D-alanyl-D-alanine dipeptidase, the target here, comes from Alphaproteobacteria and is an enzyme that splits the small peptide D-Ala-D-Ala; the chain shown may be one domain of it. The binder is a minibinder of 65 residues. Every structure and every outcome below is computed, a model's estimate of how well the two chains fit together, and nothing has been measured in a laboratory.

Target sequence: MIKKKLVKVTNKNIDIDIDLKYSTNDNFTKKKIYCRNELYLNPIAFEHLHIAVELAKKLGYRIKIFDGFRPVQSQRKLWDFLPNPNFIVPPKKGSPHSRGAAVDLTLIDKNGRELDMGTGFDEFSSLSYHSSKYISKKAFENRILLLGLMTSAGWDFFRNEWWHYQLFNSKNFPLLGDEDIDQPLTIY

Starting binder sequence: MKKDLTPTQQIMLMSNESHYRMKKHLRKKAKNFKDPEGKKIFKEALEIIDDYFFLFYDILLEKEK

Here is the predicted structure of the unmutated complex.
Amino acid sequence: MIKKKLVKVTNKNIDIDIDLKYSTNDNFTKKKIYCRNELYLNPIAFEHLHIAVELAKKLGYRIKIFDGFRPVQSQRKLWDFLPNPNFIVPPKKGSPHSRGAAVDLTLIDKNGRELDMGTGFDEFSSLSYHSSKYISKKAFENRILLLGLMTSAGWDFFRNEWWHYQLFNSKNFPLLGDEDIDQPLTIY
Amino acid sequence: MKKDLTPTQQIMLMSNESHYRMKKHLRKKAKNFKDPEGKKIFKEALEIIDDYFFLFYDILLEKEK
Repeated sequence: MIKKKLVKVTNKNIDIDIDLKYSTNDNFTKKKIYCRNELYLNPIAFEHLHIAVELAKKLGYRIKIFDGFRPVQSQRKLWDFLPNPNFIVPPKKGSPHSRGAAVDLTLIDKNGRELDMGTGFDEFSSLSYHSSKYISKKAFENRILLLGLMTSAGWDFFRNEWWHYQLFNSKNFPLLGDEDIDQPLTIY
Repeated sequence: MKKDLTPTQQIMLMSNESHYRMKKHLRKKAKNFKDPEGKKIFKEALEIIDDYFFLFYDILLEKEK
């Protein structure tokens, strides 16, 4: 049996909303980085995302994915746009996203609306920290709800980004690029 | 073993197991991390994670009613 390094995630295999912000202009670069809204994850991350989706569904929520697998070529483009290690993981260090081992996500309520999380995706500030006490009580509770669901599904959290979750020991997975999927994702 | 549990009860059981594993993971990182500032970050994460799991349980119970 041949094991694939990445699994394509679709609405047919996981019941989620996919809105990859880097496939749009709605991101910190204001440019499309991906040419398609296609989500990939390594097989272990895929299994844990499925668990998270099923837990959220039990409580009447859907999950919306803002990012998943980020080819190393895309990570280099982000770094070239903003070569600041305070915001962008240098390509040599490797992002867990480039290992197919991380997701950026939020919750959707029964009316199809994103829960108020206090800040937006990739809003790089201390207001986005899990420890922040300067967001509304409702936003704080919504972040705790996401945290509880994701950690129950076996995800590790990142202190500085309420939206980011990654597999434990993510560095055990290889860095992957556009060559590891059927069609390149990165815009050149 | 989850047959007669409500969705909230099922999630709380999974969350309790995850809470234990998360604390074990963070303690291991705090012990093994060489830089003092890194150790402090993991210790702060340990303090936060207890409070957040208990708040999560409170949120689940409120939604049930």

The site on the target is mostly greasy, with charge around it. Two helical stretches supply much of the surface: one holds I51, L55, K58 and L59, the other runs from F140 to S152 and includes I144, L145, L147 and G148. Beside them lie D156 and F157 on a strand, and H130, S131, K133, R159 and F168 in loops. The binder meets this surface with two helices. On helix 1, P7, I11, M14, S18, M22 and H25 face the target; on helix 2, I41, I48, I49, Y52, L55, F56, I59, L60 and K63 do.

Each round tests one or more substitutions against the running best. Try to answer each question before reading on.

## Round 1: I11L, S15R, H25R

How does the variant with I11L, S15R and H25R, all on helix 1, stack up against the running best on predicted binding?

Result: Far behind it, by the model's estimate. The running best stays as it is. Beforehand, I11 rests on the target's L59, S15 only grazes S152, and H25 lies against F168. Afterward the model settles on no trustworthy placement, so the new contacts can't be read. One possible reason is that two added positive charges suit a greasy surface poorly, but the three substitutions aren't separated.

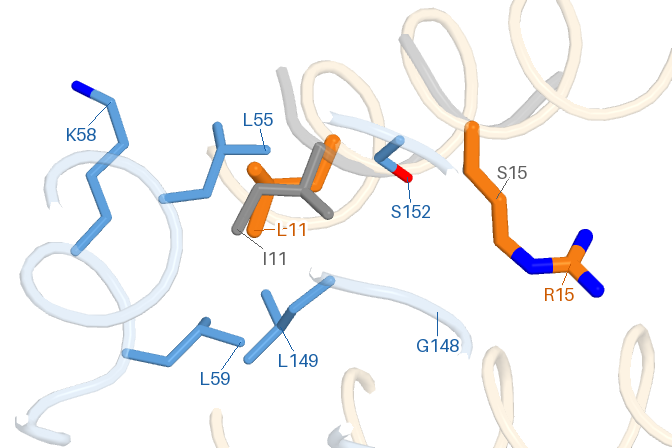
Close-up of I11L and S15R laid onto the earlier pose, near L55, K58, L59 and S152 of the target; old side chains are gray, new ones orange and target residues blue. These views use one predicted model apiece and draw its polar contacts as dashes; only those that persist from model to model count as bonds in the text.

## Round 2: S15A, H25Y, I41N

How would S15A and H25Y on helix 1, with I41N on helix 2, change the predicted interaction with the target?

Result: They would strengthen it by a large margin, the model predicts, and all three carry forward. A15 still makes only slight contact with S152. Y25 keeps the place of H25 against F168. N41 stays against R159, as I41 did, and adds a hydrogen bond to it. A polar side chain plausibly suits a charged arginine better than isoleucine does, though the gain belongs to the set and not to any one member.

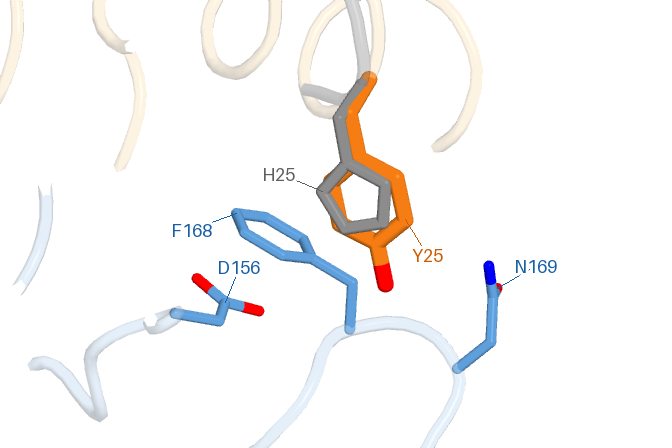
Close-up of H25Y, with D156, F168 and N169 of the target.

## Round 3: M22L, N41I

Compare the variant carrying M22L and N41I with the running best: which is predicted to bind the target more tightly?

Result: The running best, by a wide margin, so neither substitution is kept. On helix 1, M22 touches T151, F157 and F168; L22 keeps the two phenylalanines but loses T151. On helix 2, I41 gives up the hydrogen bond to R159 and hardly meets it. F56 also loses its contact with I144. The likely reason is the loss of polar pairing at R159 together with a less complete fit at position 22, in shares this round can't divide.

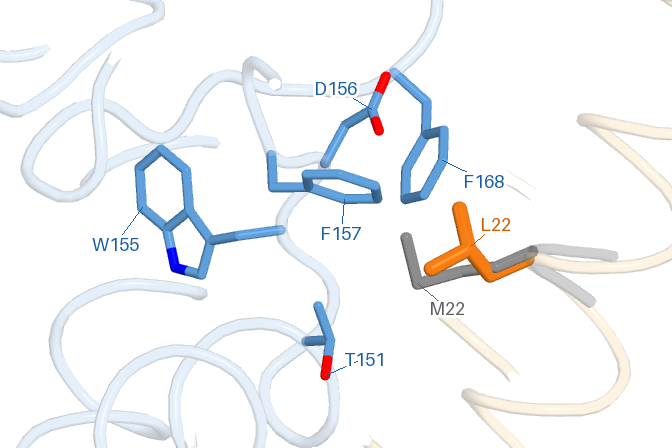
Close-up of M22L, with T151, F157 and F168 of the target.

## Round 4: F53M, L55K

Could you be kind and say whether, after F53M and L55K on helix 2, the binder is predicted to attach to the target better than before?

Result: Yes, it is expected to attach better, and both substitutions join the running best. F53 only brushes T151, while M53 lies against both G148 and T151. L55 sits on F140; K55 keeps that contact and adds I144. S18 gains contact with T151 and a hydrogen bond to the backbone of S152, whereas F56 loses I144 and I59 loses E141. An inference that fits is that lysine's long carbon chain can cover greasy residues while its charged end stays in water.

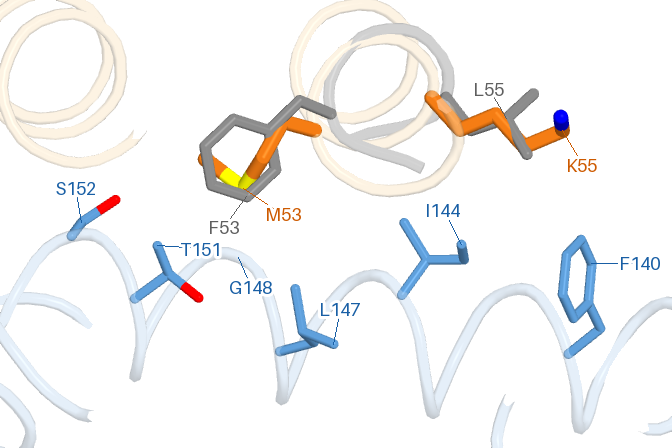
Close-up of F53M and L55K, with F140, I144, G148 and T151 of the target.

## Round 5: I11V, L60Y

Do I11V on helix 1 and L60Y on helix 2 confer improved predicted recognition of the target?

Result: No, predicted recognition worsens greatly, and the running best stands. The whole binder takes a different pose. Residue 11 leaves K58 and L59 for E141, I144 and L145, and Y60 holds no lasting contact where L60 rests on L59. Tyrosine's bulk and polar group may not fit the spot leucine fills, but the shifted pose makes any local explanation tentative.

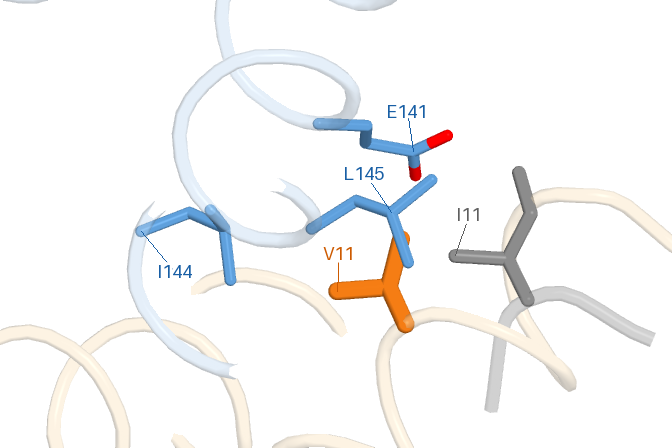
Close-up of I11V in the new pose with the old binder laid over it, near E141, I144 and L145 of the target.

## Round 6: A45K, Y52M

Would A45K and Y52M, both on helix 2, hurt the binder's predicted grip on the target?

Result: No, they are predicted to improve it, and both are carried forward. A45 merely grazes F157. K45 forms a salt bridge with D156, hydrogen-bonds to the backbone of F157 and lies against that residue too. Y52 hydrogen-bonds to the backbone of H130 and touches H130, F140, I144 and L147; M52 gives up the bond and F140 but reaches R143. Nearby, E44 and I48 now meet R159, and M53 meets L147. Pairing a positive lysine with a negative aspartate is the simplest likely reason, though Y52M may contribute.

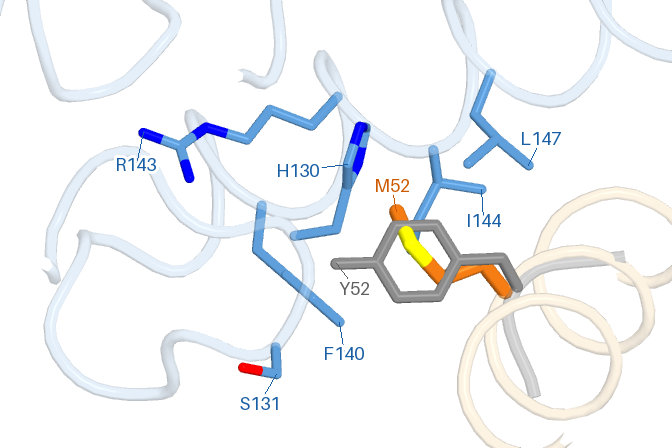
Close-up of Y52M, with H130, F140, R143, I144 and L147 of the target.

## Round 7: M14A, M22L

How does the variant with M14A and M22L, both on helix 1, stack up against the running best on predicted binding?

Result: Behind it, according to the model, so the running best is unchanged. M14 lies against L55, while A14 only skims S152. L22 holds the same two partners as M22, F157 and F168, and I49 gains L147. The smaller alanine probably leaves L55 less covered, but M22L is present as well and the two effects can't be pulled apart.

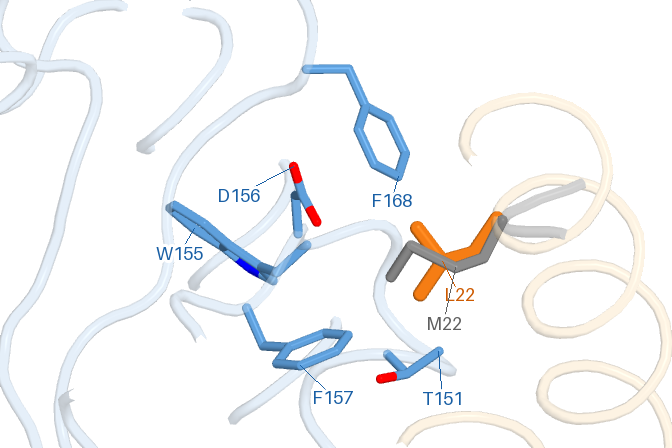
Close-up of M22L, with T151, D156, F157 and F168 of the target.

## Round 8: I11V, M14A, K63R

How would I11V and M14A on helix 1, with K63R near the end of helix 2, change the predicted interaction with the target?

Result: They likely wouldn't change it, and the running best stays. V11 keeps K58 and L59 but loses L55, which A14 still touches. K63 barely meets L59; R63 lies against it and hydrogen-bonds to its backbone. Q10 also gains K58. Small losses and small gains may simply cancel.

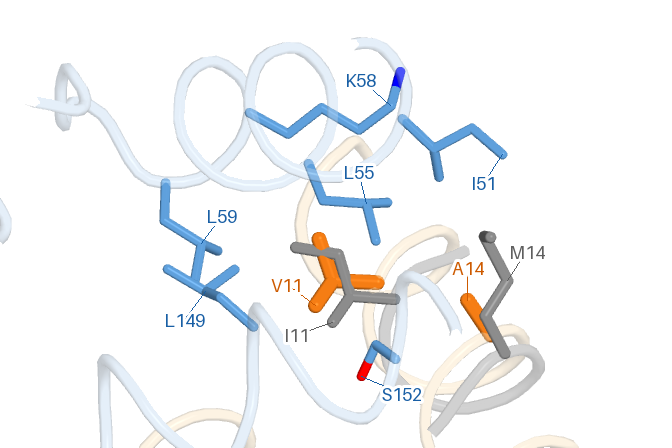
Close-up of I11V and M14A, with L55, K58 and L59 of the target.

## Round 9: I11V, L61E

Compare the variant carrying I11V and L61E with the running best: which is predicted to bind the target more tightly?

Result: Neither; the model rates them about equal, and the running best is kept. V11 again loses L55 and holds K58 and L59, while Q10 gains K58. Position 61, on helix 2, has no lasting target contact as leucine or as glutamate. A change of charge that far from the interface would be expected to matter little.

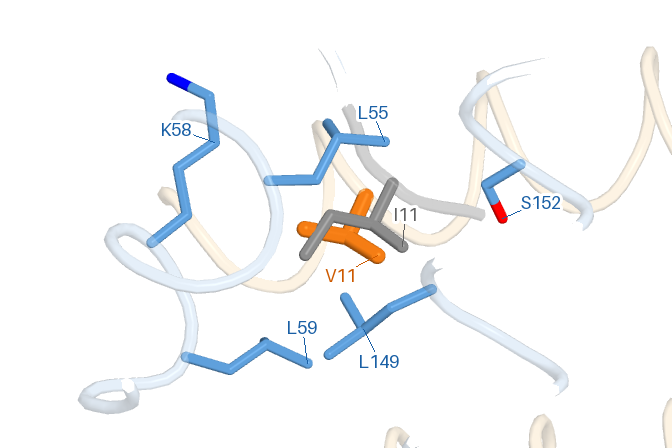
Close-up of I11V, with L55, K58 and L59 of the target.

## Round 10: S18N, Y25P, K45R

Could you be kind and say whether, after S18N and Y25P on helix 1 and K45R on helix 2, the binder is predicted to attach to the target better than before?

Result: No, it is predicted to attach much less well, and none of the three is kept. N18 retains its hydrogen bonds to the backbone of T151 and S152. P25 loses F168. R45 keeps the salt bridge with D156 but not the hydrogen bond to F157's backbone, and I11 loses K58. Proline tends to disrupt helices, which makes Y25P a plausible main cause, though not an isolated one.

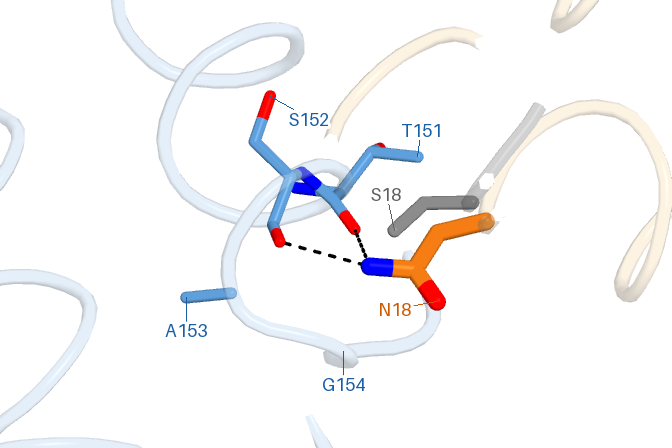
Close-up of S18N, with T151, S152 and G154 of the target.

## Round 11: M14W, S18N, D51Y

Do M14W and S18N on helix 1, with D51Y on helix 2, confer improved predicted recognition of the target?

Result: No; predicted recognition is essentially unaffected, and the running best remains. W14 keeps L55 and adds I51 and S152. N18 holds S152 but loses T151. D51 gives up its salt bridge with K133, and Y51 lies against F140 instead, a contact K55 loses. Aromatic contact may be making up for the lost charge pair.

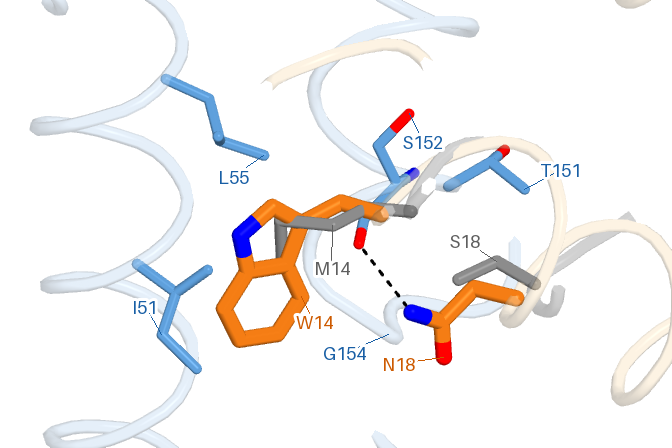
Close-up of M14W and S18N, with I51, L55, T151 and S152 of the target.

## Round 12: D4G, S18G

Would D4G, in the loop before helix 1, and S18G, on that helix, hurt the binder's predicted grip on the target?

Result: No, the grip is predicted to hold steady, and the running best stays in place. Residue 4 has no lasting target contact before or after. S18 loses its hydrogen bonds to the backbone of T151 and S152, and G18 only skims T151. Perhaps those bonds add little because water can satisfy the same groups.

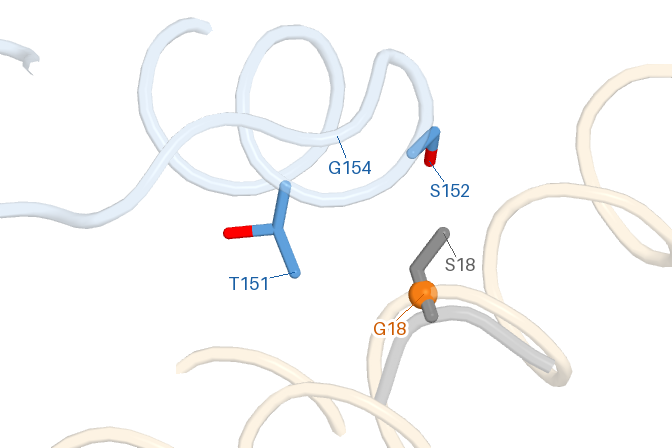
Close-up of S18G, with T151, S152 and G154 of the target.

## Round 13: Y25M, I48V, I49M

How does the variant with Y25M on helix 1 and I48V and I49M on helix 2 stack up against the running best on predicted binding?

Result: Behind it, in the model's ranking, so all three are dropped. M25 still lies against F168, and M49 still meets F157. The visible loss is at position 48, where V48 keeps F157 but no longer touches S131 or R159. Valine's smaller side chain is a likely contributor.

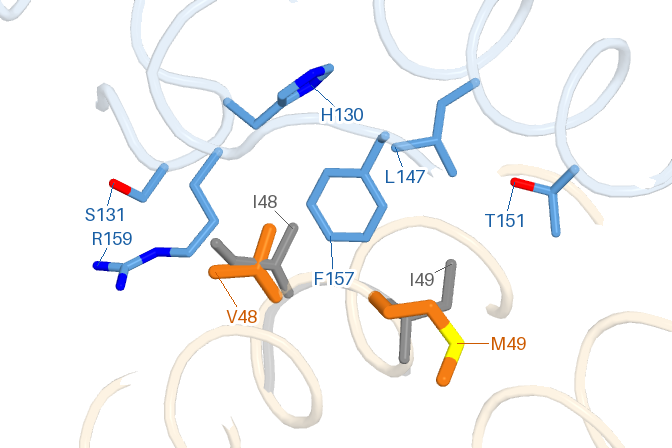
Close-up of I48V and I49M, with S131, L147, F157 and R159 of the target.

## Round 14: Y25M, F56I

How would Y25M on helix 1 and F56I on helix 2 change the predicted interaction with the target?

Result: They would weaken it, the model predicts, and the running best stands. M25 again keeps F168. F56 spans I144, L145, G148 and L149, while I56 reaches only I144. Scattered gains, such as I11 on L149, come with losses at S18, I48 and M52. Isoleucine probably offers too little surface to replace the broad phenylalanine ring.

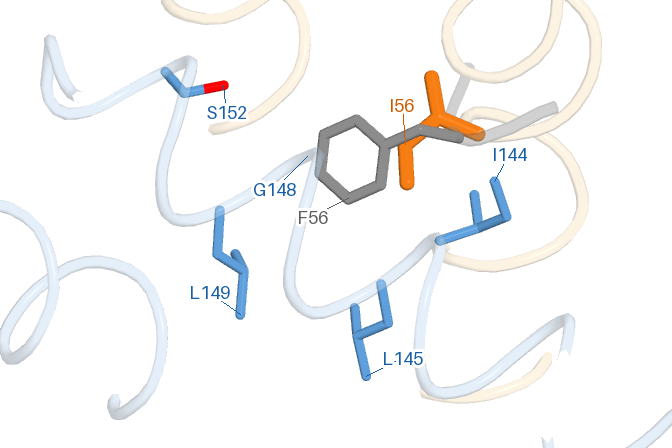
Close-up of F56I, with I144, L145, G148 and L149 of the target.

## Round 15: M14A, A15Y, F56M

Compare the variant carrying M14A and A15Y on helix 1 and F56M on helix 2 with the running best: which is predicted to bind the target more tightly?

Result: The running best, by a wide margin, and it goes on unchanged. A14 loses L55. Y15 gains G148, and its backbone hydrogen-bonds to S152. M56 keeps L145 and G148 but loses I144 and L149. S18 loses T151 and its bond to the backbone of S152, and I48 loses R159, while K63 picks up Y61. Bulky tyrosine may crowd a spot that suits alanine, but the round can't single it out.

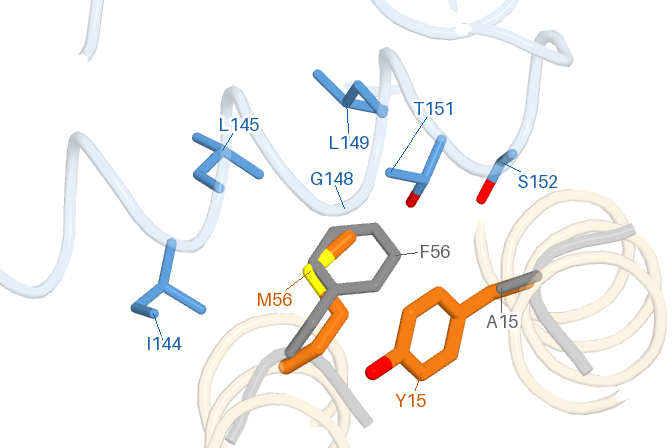
Close-up of A15Y and F56M, with I144, L145, G148, L149 and S152 of the target.

## Round 16: D51A, M52V, L60D

Could you be kind and say whether, after D51A, M52V and L60D, all on helix 2, the binder is predicted to attach to the target better than before?

Result: No, it is predicted to attach far less well, and the substitutions are discarded. Beforehand, D51 pairs with K133, M52 covers H130, R143, I144 and L147, and L60 rests on L59. Afterward no dependable pose emerges, so the contacts can't explain the drop. Placing a charged aspartate against greasy L59 is one plausible culprit among the three.

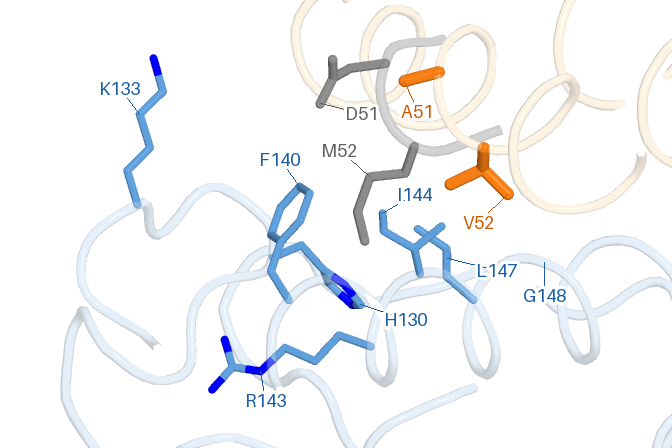
Close-up of D51A and M52V, with H130, K133, R143, I144 and L147 of the target.

## Where the design ends up

The overall best is the variant from round 6. It carries S15A, H25Y, I41N, A45K, Y52M, F53M and L55K, and is predicted to bind far better than the starting design.

Final binder sequence: MKKDLTPTQQIMLMANESHYRMKKYLRKKAKNFKDPEGKKNFKEKLEIIDDMMFKFYDILLEKEK

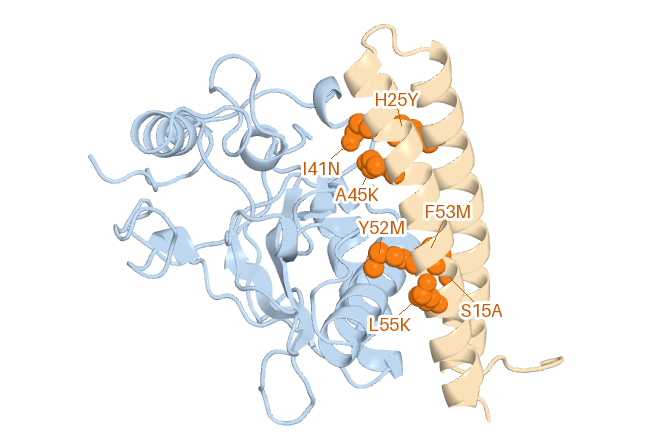
The whole final complex, with the target pale blue, the binder pale orange and the side chains that differ from the start shown as orange spheres.

## What this target wants from a binder

The predictions favor a greasy core edged with well-placed charge. On helix 2, position 56 appears to want phenylalanine, since isoleucine and methionine both cover less and both appear in weaker variants. I48 looks better than valine, and methionine serves well at 52 and 53. L60 is best left greasy: tyrosine and aspartate each appear in much weaker variants, always with companions.

For charge, K45 facing D156 is the clearest choice, and arginine has no support as a replacement. E44 pairs with R159 in the final model. N41 arrives with a large gain, yet the final contacts no longer feature it, so its role is uncertain. K55 shows that a lysine can work beside F140 and I144. D51 pairs with K133, but tyrosine there comes out level in company.

On helix 1, tyrosine is the favored choice at 25, against F168; arginine, proline and methionine all appear in weaker variants. M22 looks preferable to leucine. Positions 11, 14 and 18 are more forgiving: valine at 11, alanine or tryptophan at 14, and asparagine or glycine at 18 each appear in at least one variant that holds level. Small alanine suits position 15.

The predictions advise against adding positive charge along helix 1, putting proline within it, or trimming the large greasy side chains of helix 2. Most substitutions were tried in company, so these are leanings to test one at a time.